# Binding the helices and strands of integration host factor subunit beta

Bacterial integration host factor subunit beta poses a problem of burial. The site considered here is a broad, largely hydrophobic surface spread over helices and strands, bordered by charged side chains. A binder has to cover uneven nonpolar ground while leaving polar groups with either water or a partner.

Target sequence: MIETPKKKPEVPKSVLIKRIADKETRLPNKVVAEVVTEMLNHVVGTLARGEHMEVRGFGSLKLRHRARRCARNPKTGEPVEMDCKCVPHFKPGKGLREAVK

Starting design, an 88-residue minibinder of four helices: QENIENKSKKERAEIMKKASKSFAKNEKLAIVAVALMETLKLVAEKKISKATFRIHRLTIEELAEKTGDKEVVLFVRYVLSKAEEMMQ

Structure prediction before any mutation:
């Protein structure tokens, strides 16, 4: 999917952080940025590892990692960015199902 | 602004079902699902302050809104509100 150098601007993490900092005015922008960055780094790691998560009272999340990654440019040997499909399955727990009633 | 509490019991259950299935649709929705569950885990383990939780909540809500999936937005808002109540 990666095309050659005609690159449109991506919505960067900094735009997200700015929007959150604009809404959370009681804390310094630096603190907001650090929390958001750490949070997203953990999310990326969990997705990469395909971890199963369970939280009593809320439910469980199963992640199935599909091996669509790791194509390499045959001329340079460099990795080519690919879709890495991670298919979550969320199952709400009893507590959440009862609270929705 | 629409919320899940204004809906019938049947509609609320359907929103939960639809949101749960939607998390598998694409990477943006998978990110929302993982972010939500990681935050809920921190709340359940009592490892997150109220101030930090608010940053998590705002972030997850923003990520959900960017997906364009209205059921996921409603669901995420509701679940995070319930998690916040548990912190009181």
């Amino acid at each position: 999917m990666i095309e050659t150098p005609k690159k449109k601007p991506e919505v960067p993490k900094s735009v997200l952080i700015k929007r959150i900092a604009d809404k959370e005015t009681r804390l310094p922008n630096k603190v907001v940025a650090e929390v958001v960055t750490e949070m997203l780094n953990h999310v990326v790691g969990t997705l990469a590892r395909g971890e199963h998560m369970e939280v009593r009272g809320f439910g469980s999340l199963k992640l199935r990692h599909r091996a669509r990654r790791c194509a390499r440019n045959p001329k340079t040997g460099e990795p080519v960015e690919m879709d890495c499909k991670c298919v979550p399955h969320f199952k709400p727990g009893k507590g959440l199902r009862e609270a929705v009633k | 602004q629409e919320n899940i509490e204004n809906k019938s019991k049947k509609e609320r259950a359907e929103i939960m079902k639809k949101a749960s299935k939607s998390f598998a649709k694409n990477e943006k929705l998978a990110i929302v699902a993982v972010a939500l569950m990681e935050t809920l885990k921190l709340v359940a383990e009592k490892k997150i302050s109220k101030a930090t939780f608010r940053i998590h909540r705002l972030t997850i809500e923003e990520l959900a809104e960017k997906t364009g999936d209205k059921e996921v937005v409603l669901f995420v808002r509701y679940v995070l509100s319930k998690a916040e109540e548990m912190m009181q």

All structures and binding effects described here are inferred by computation, not observed in experiments. Each variant is made from, and compared with, the parent sequence, meaning the best design up to that point.

## Helix 4 and the start of helix 2

The first variant combines R54L, Y78V and M86L, and is expected to be a weaker binder. Binder R54 gives up its salt bridge to target E24. Binder Y78 lies against target L96, A99 and V100 and hydrogen-bonds to the A99 backbone, whereas valine only grazes V100. Leucine at 86 still meets target F58. Lost aromatic coverage is a plausible cause, although no swap is isolated.

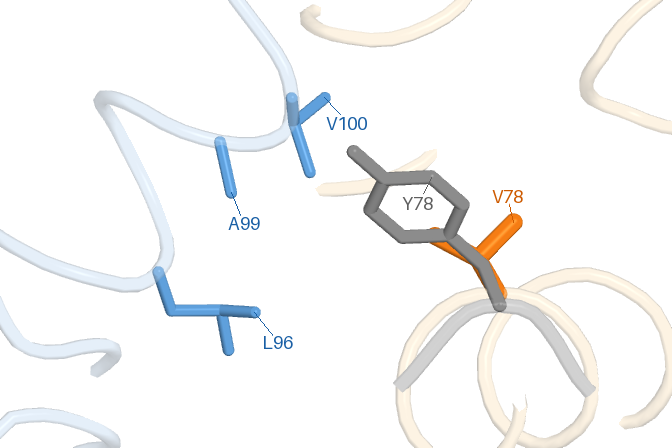
Binder Y78V beside target L96, A99 and V100, with the old side chain gray, the new one orange and target residues blue. Only one of the repeated predictions is pictured each time, with dashes for its possible hydrogen bonds; the discussion ignores those that don't recur across predictions.

A30E, in binder helix 2, is predicted to diminish binding. Alanine rests on target P88, and glutamate reaches L47 as well. Setting a carboxylate among nonpolar groups may cost more than the added contact repays, or the side chain may simply be too long.

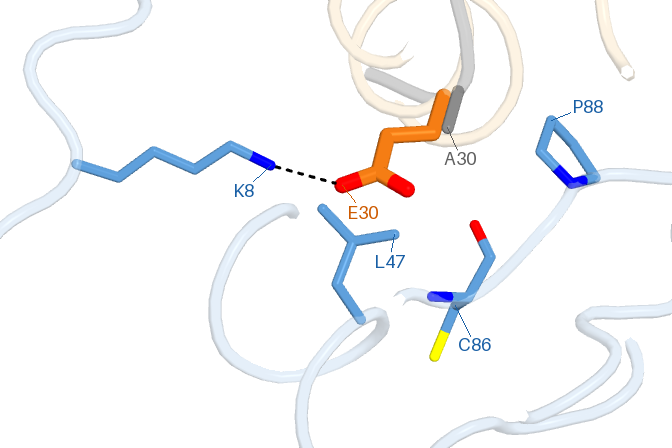
Binder A30E with target K8, L47, C86 and P88.

With V34I, F75A and V79K together, predicted affinity is much lower. Isoleucine at 34 keeps target V43, T46 and L47, trading L63 for M53 and L61. In helix 4, alanine at 75 no longer reaches target F90, and lysine at 79 leaves F58 and L96 for a hydrogen bond to the R56 backbone. Weakened hydrophobic packing along helix 4 may explain the drop.

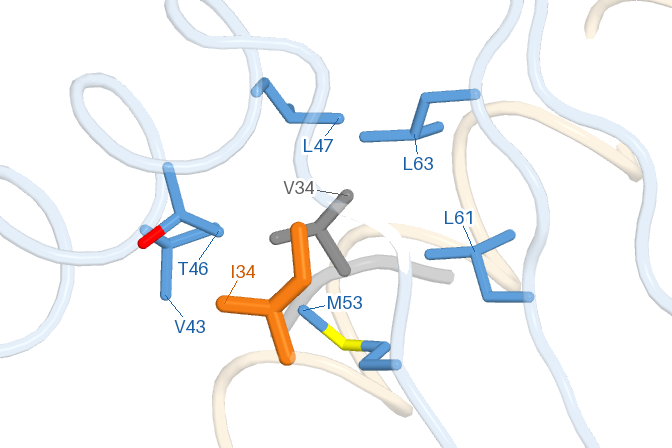
Binder V34I among target V43, T46, L47, M53, L61 and L63.

I31T is predicted to be harmful. Both side chains merely brush target V43 and L47, so the contacts offer little explanation. Threonine is more polar and less suited to a helix, which might matter here.

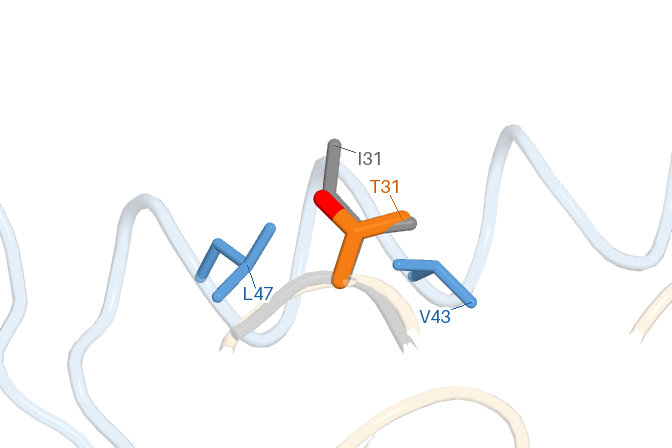
Binder I31T near target V43 and L47.

## Helix 3 and the flanking contacts

The helix 3 swaps T59I, E62Q and L63F are predicted to diminish binding sharply. Isoleucine at 59 adds target I20 and V36 to the existing M39 contact, and phenylalanine at 63 settles against target L16 and L40. Glutamine at 62, however, loses the salt bridges to target R19 and K23. Lost charge pairing, crowding by the larger residues, or both could outweigh the new packing.

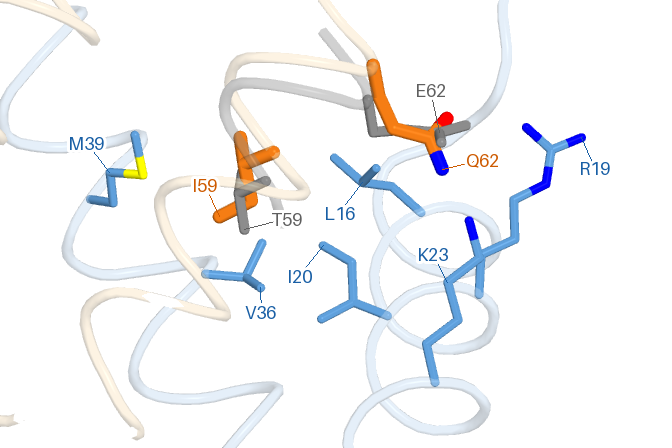
Binder T59I and E62Q with target L16, R19, I20, K23, V36 and M39.

A30M is expected to be a weaker binder. Methionine extends beyond target P88 to L47 and C86, but binder E38 loses its packing against target H42 and V43. Since both a charged and a nonpolar replacement fare worse than alanine, size is the likelier issue: a long side chain may prop helix 2 away from the target.

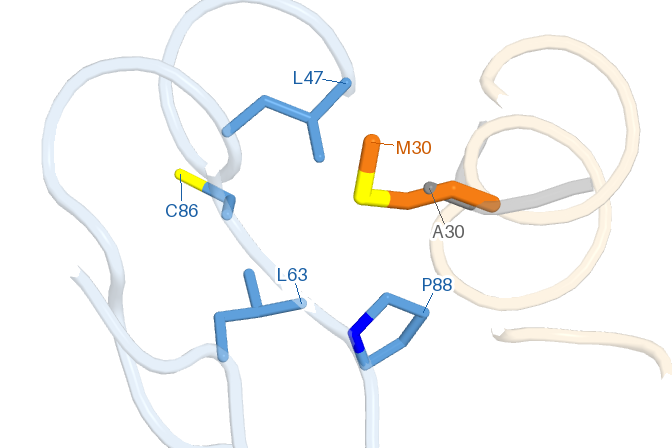
Binder A30M with target L47, L63, C86 and P88.

Y78F, in helix 4, is predicted to boost binding, and this variant becomes the parent sequence. The ring stays on target L96, A99 and V100, while the hydrogen bond to the A99 backbone disappears with the hydroxyl. That bond may not repay the cost of taking the hydroxyl out of water. Phenylalanine preserves the coverage that valine lacks in the first variant.

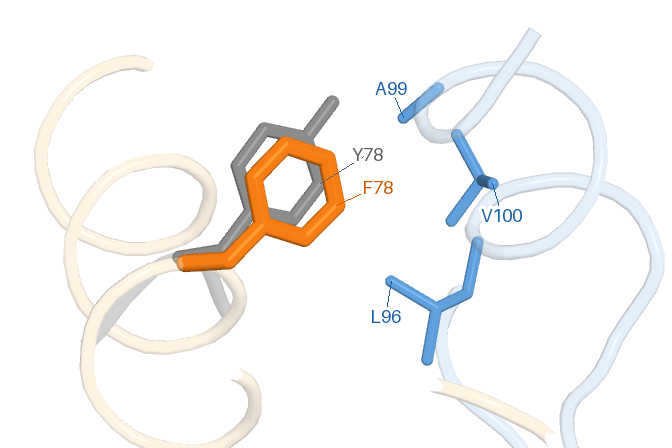
Binder Y78F against target L96, A99 and V100.

Together, R54M, L58M and K66E leave predicted affinity about the same, and the parent sequence stays. Methionine at 54 gives up the salt bridge to target E24 and a hydrogen bond to the K23 backbone. Methionine at 58 keeps target I20 and K23 and adds E24, while position 66 gains a contact with target V11. Either the R54 bridge contributes little or the other swaps offset its loss.

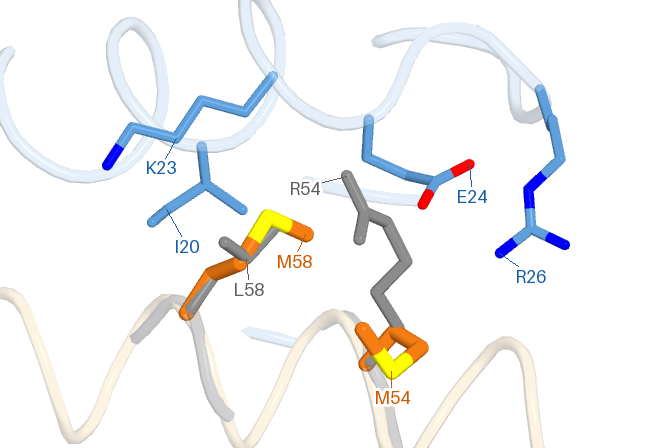
Binder L58M and R54M with target I20, K23, E24 and R26.

The combination E27Y, H56L and I60E is predicted to be very harmful. No reliable bound arrangement emerges, so the new contacts are unknown. In the parent sequence, binder E27 only skims target K85, whereas H56 and I60 both lie on target M39. A charge beside that methionine is a reasonable suspect, though the other swaps may contribute.

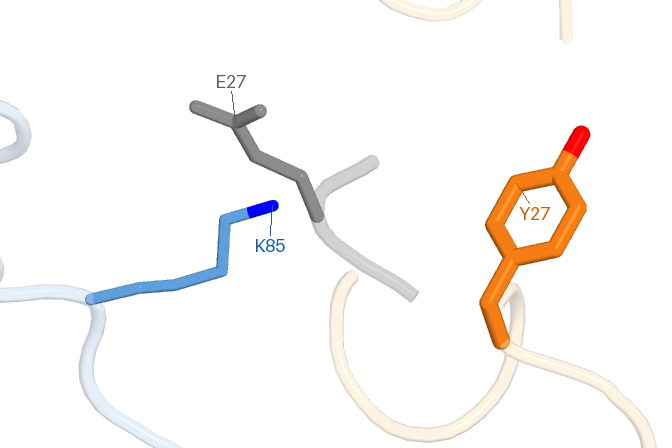
Binder E27Y near target K85, with the variant laid onto the parent's pose.

## The face of helix 2 and neighboring positions

L40A is predicted to be harmless, with no clear gain, and is not kept. Binder L40 touches target V55 and F58. Alanine retains F58, and neighboring binder K41 takes up contact with V55, which may compensate for the smaller side chain.

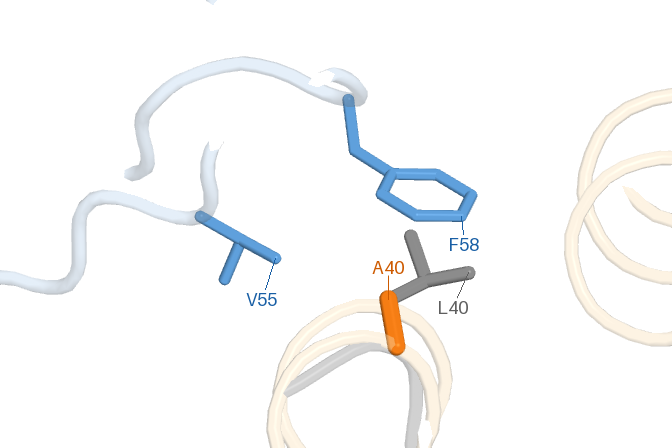
Binder L40A beside target V55 and F58.

The variant carrying A13I, E38L and A44V is expected to be a stronger binder, and all three swaps enter the parent sequence. Leucine at 38 keeps glutamate's contacts with target H42, V43 and M53, shedding the charge and a hydrogen bond to T46. Valine at 44 rests on target V55 and F58, where alanine scarcely reaches V55. Isoleucine at 13 remains marginal, near target V100 and K101. A better nonpolar match along helix 2 is a likely explanation, but the credit cannot be divided.

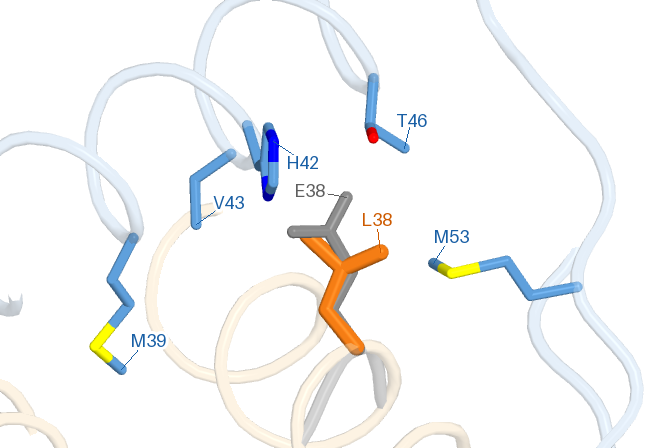
Binder E38L with target M39, H42, V43, T46 and M53.

E62D makes little difference to predicted affinity and is not adopted. The shorter acid keeps the salt bridge to target R19, loses that to K23, and contacts L16 and I20. Retaining a negative charge near R19 may be enough, consistent with the poor showing of the variant containing E62Q.

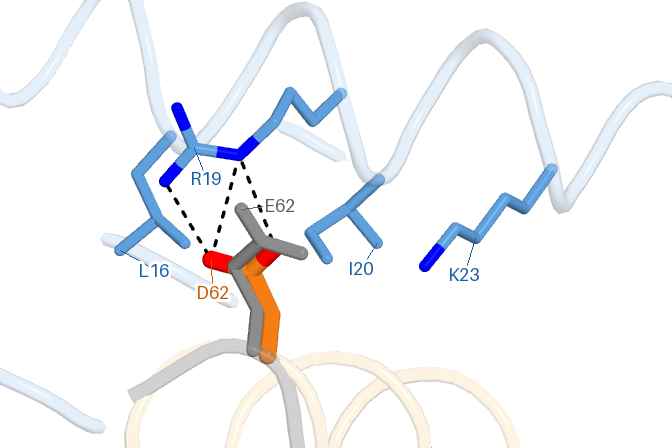
Binder E62D with target L16, R19, I20 and K23.

For A33W, predicted affinity is lower. Alanine sits against target L61, and tryptophan spreads onto P88 and F90 too. As at position 30, a helical turn away, extra contact does not help, perhaps because helix 2 already lies too close to the strands to admit a bulky group.

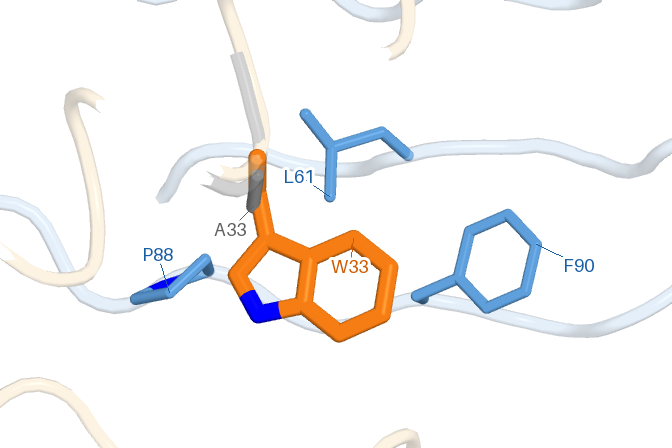
Binder A33W against target L61, P88 and F90.

S20T, in helix 1, is predicted to be neutral, so serine stays. Serine lies just within reach of target F90 and P92, and threonine makes firmer contact with F90. One added methyl group seems too small a gain to register.

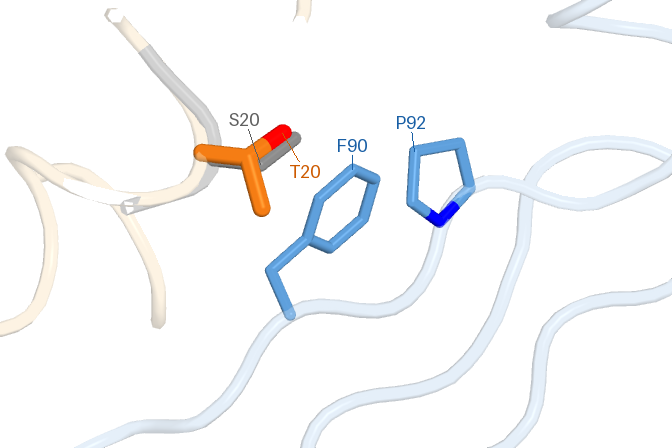
Binder S20T near target F90 and P92.

## The start of helix 3 and other parts of the interface

I55R is expected to be a far weaker binder. Binder I55 nestles among target L27, V32 and V35, and with arginine there the complex cannot be modelled with confidence. This lone swap points to position 55 as an anchor, probably because a long, charged side chain fits poorly in a compact hydrophobic pocket.

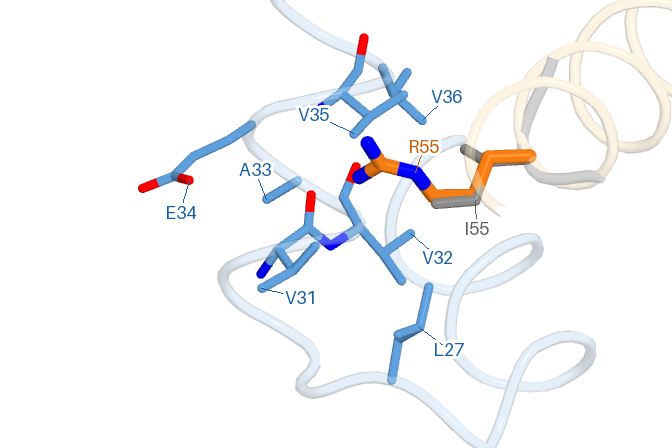
Binder I55R near target L27, V32 and V35, with the variant laid onto the parent's pose.

R12H, V34A and I55V together are predicted to diminish binding greatly. Histidine at 12 touches target V100 but lacks arginine's hydrogen bonds to the V100 and K101 backbone. Alanine at 34 retains only target L47, abandoning V43, T46, M53 and L63. Valine at 55 keeps target V35 but loses L27 and V32. All three swaps shorten a side chain, and their costs may add up.

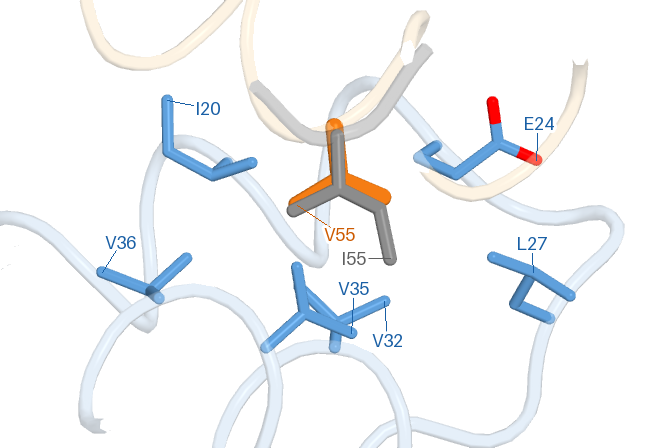
Binder I55V with target I20, E24, L27, V32, V35 and V36.

With S20V, K41Y and I55F, predicted affinity is far lower. The model yields no trustworthy placement for this variant. In the parent sequence, binder S20 and K41 make only glancing contacts, with target F90 and P92 and with target V55 respectively. Suspicion therefore falls on position 55, where a rigid ring may not fit despite being hydrophobic, but that swap is not tested alone.

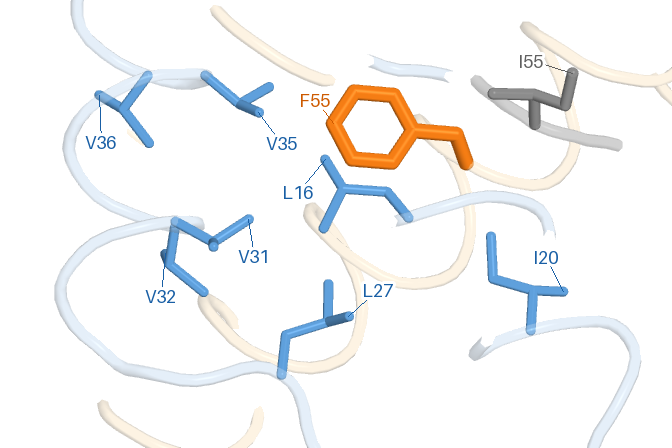
Binder I55F with target L16, I20, L27, V31, V32, V35 and V36.

E27K leaves predicted binding essentially unchanged and is not carried forward. Neither side chain makes a lasting contact with the target, which probably explains why reversing the charge matters so little.

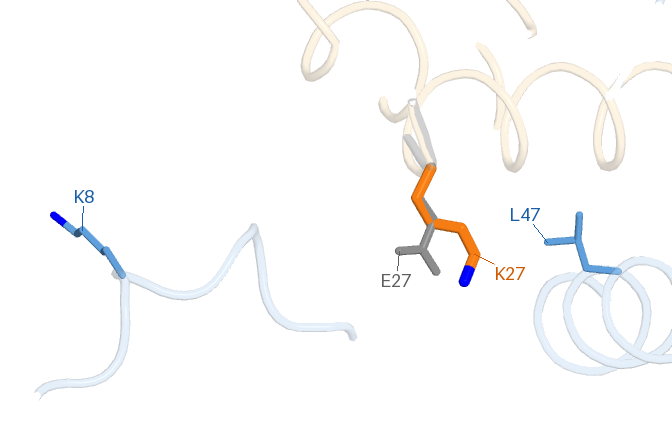
Binder E27K with target K8 and L47.

Combining F23A, L38Y and I55T is predicted to be severely harmful. The binder has no dependable position on the target, so only the old contacts can guide us. The swaps remove the ring that covers target F90, enlarge the residue facing target H42, V43 and M53, and put a smaller, polar group where isoleucine meets target L27, V32 and V35. Any of these could contribute.

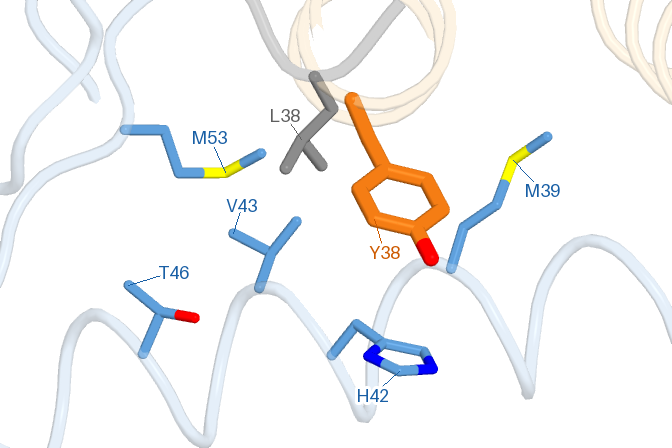
Binder L38Y with target M39, H42, V43, T46 and M53.

## The whole interface

The best design overall carries A13I, E38L, A44V and Y78F. It is expected to be a stronger binder than the starting design, and its interface is modelled with confidence.

Final sequence: QENIENKSKKERIEIMKKASKSFAKNEKLAIVAVALMLTLKLVVEKKISKATFRIHRLTIEELAEKTGDKEVVLFVRFVLSKAEEMMQ

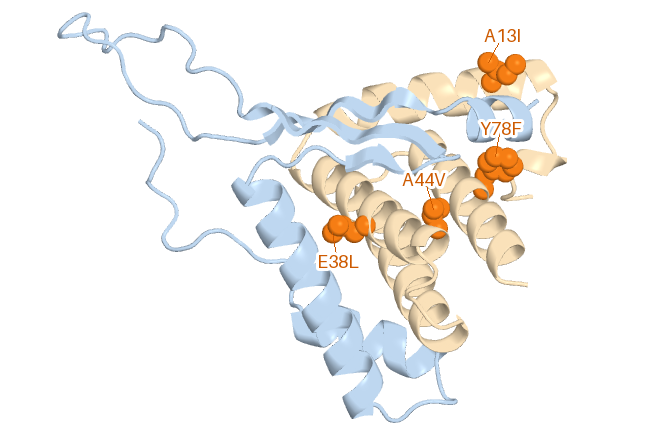
The final complex, with the target pale blue, the binder pale orange and side chains that differ from the start as orange spheres.

The predictions favor nonpolar side chains sized to their surroundings. In helix 3, they favor isoleucine at 55 against target L27, V32 and V35. Every variant that replaces it fares much worse, although only arginine is tested alone. In helix 4, they favor phenylalanine at 78 over target L96, A99 and V100, with F75 and V79 retained to cover target F90, L96 and F58.

Along helix 2, the favored pattern is alanine at 30 and 33, facing target P88 and L61, and medium-sized hydrophobic residues at 31, 34, 38 and 44, with the last three supported only by combined swaps. Binder M37 spans the target's strands and M16 meets target P92, R97 and V100, but neither is varied.

At the border, the predictions are consistent with keeping an acid at binder 62 near target R19, and R12 against the backbone of target V100 and K101. Binder positions 20, 27 and 40 tolerate the single swaps tried. The changes to avoid, according to these predictions, are bulk at 30 or 33, threonine at 31 and arginine at 55, and probably also new charges at 60 or 79 and loss of the aromatic rings in helix 4.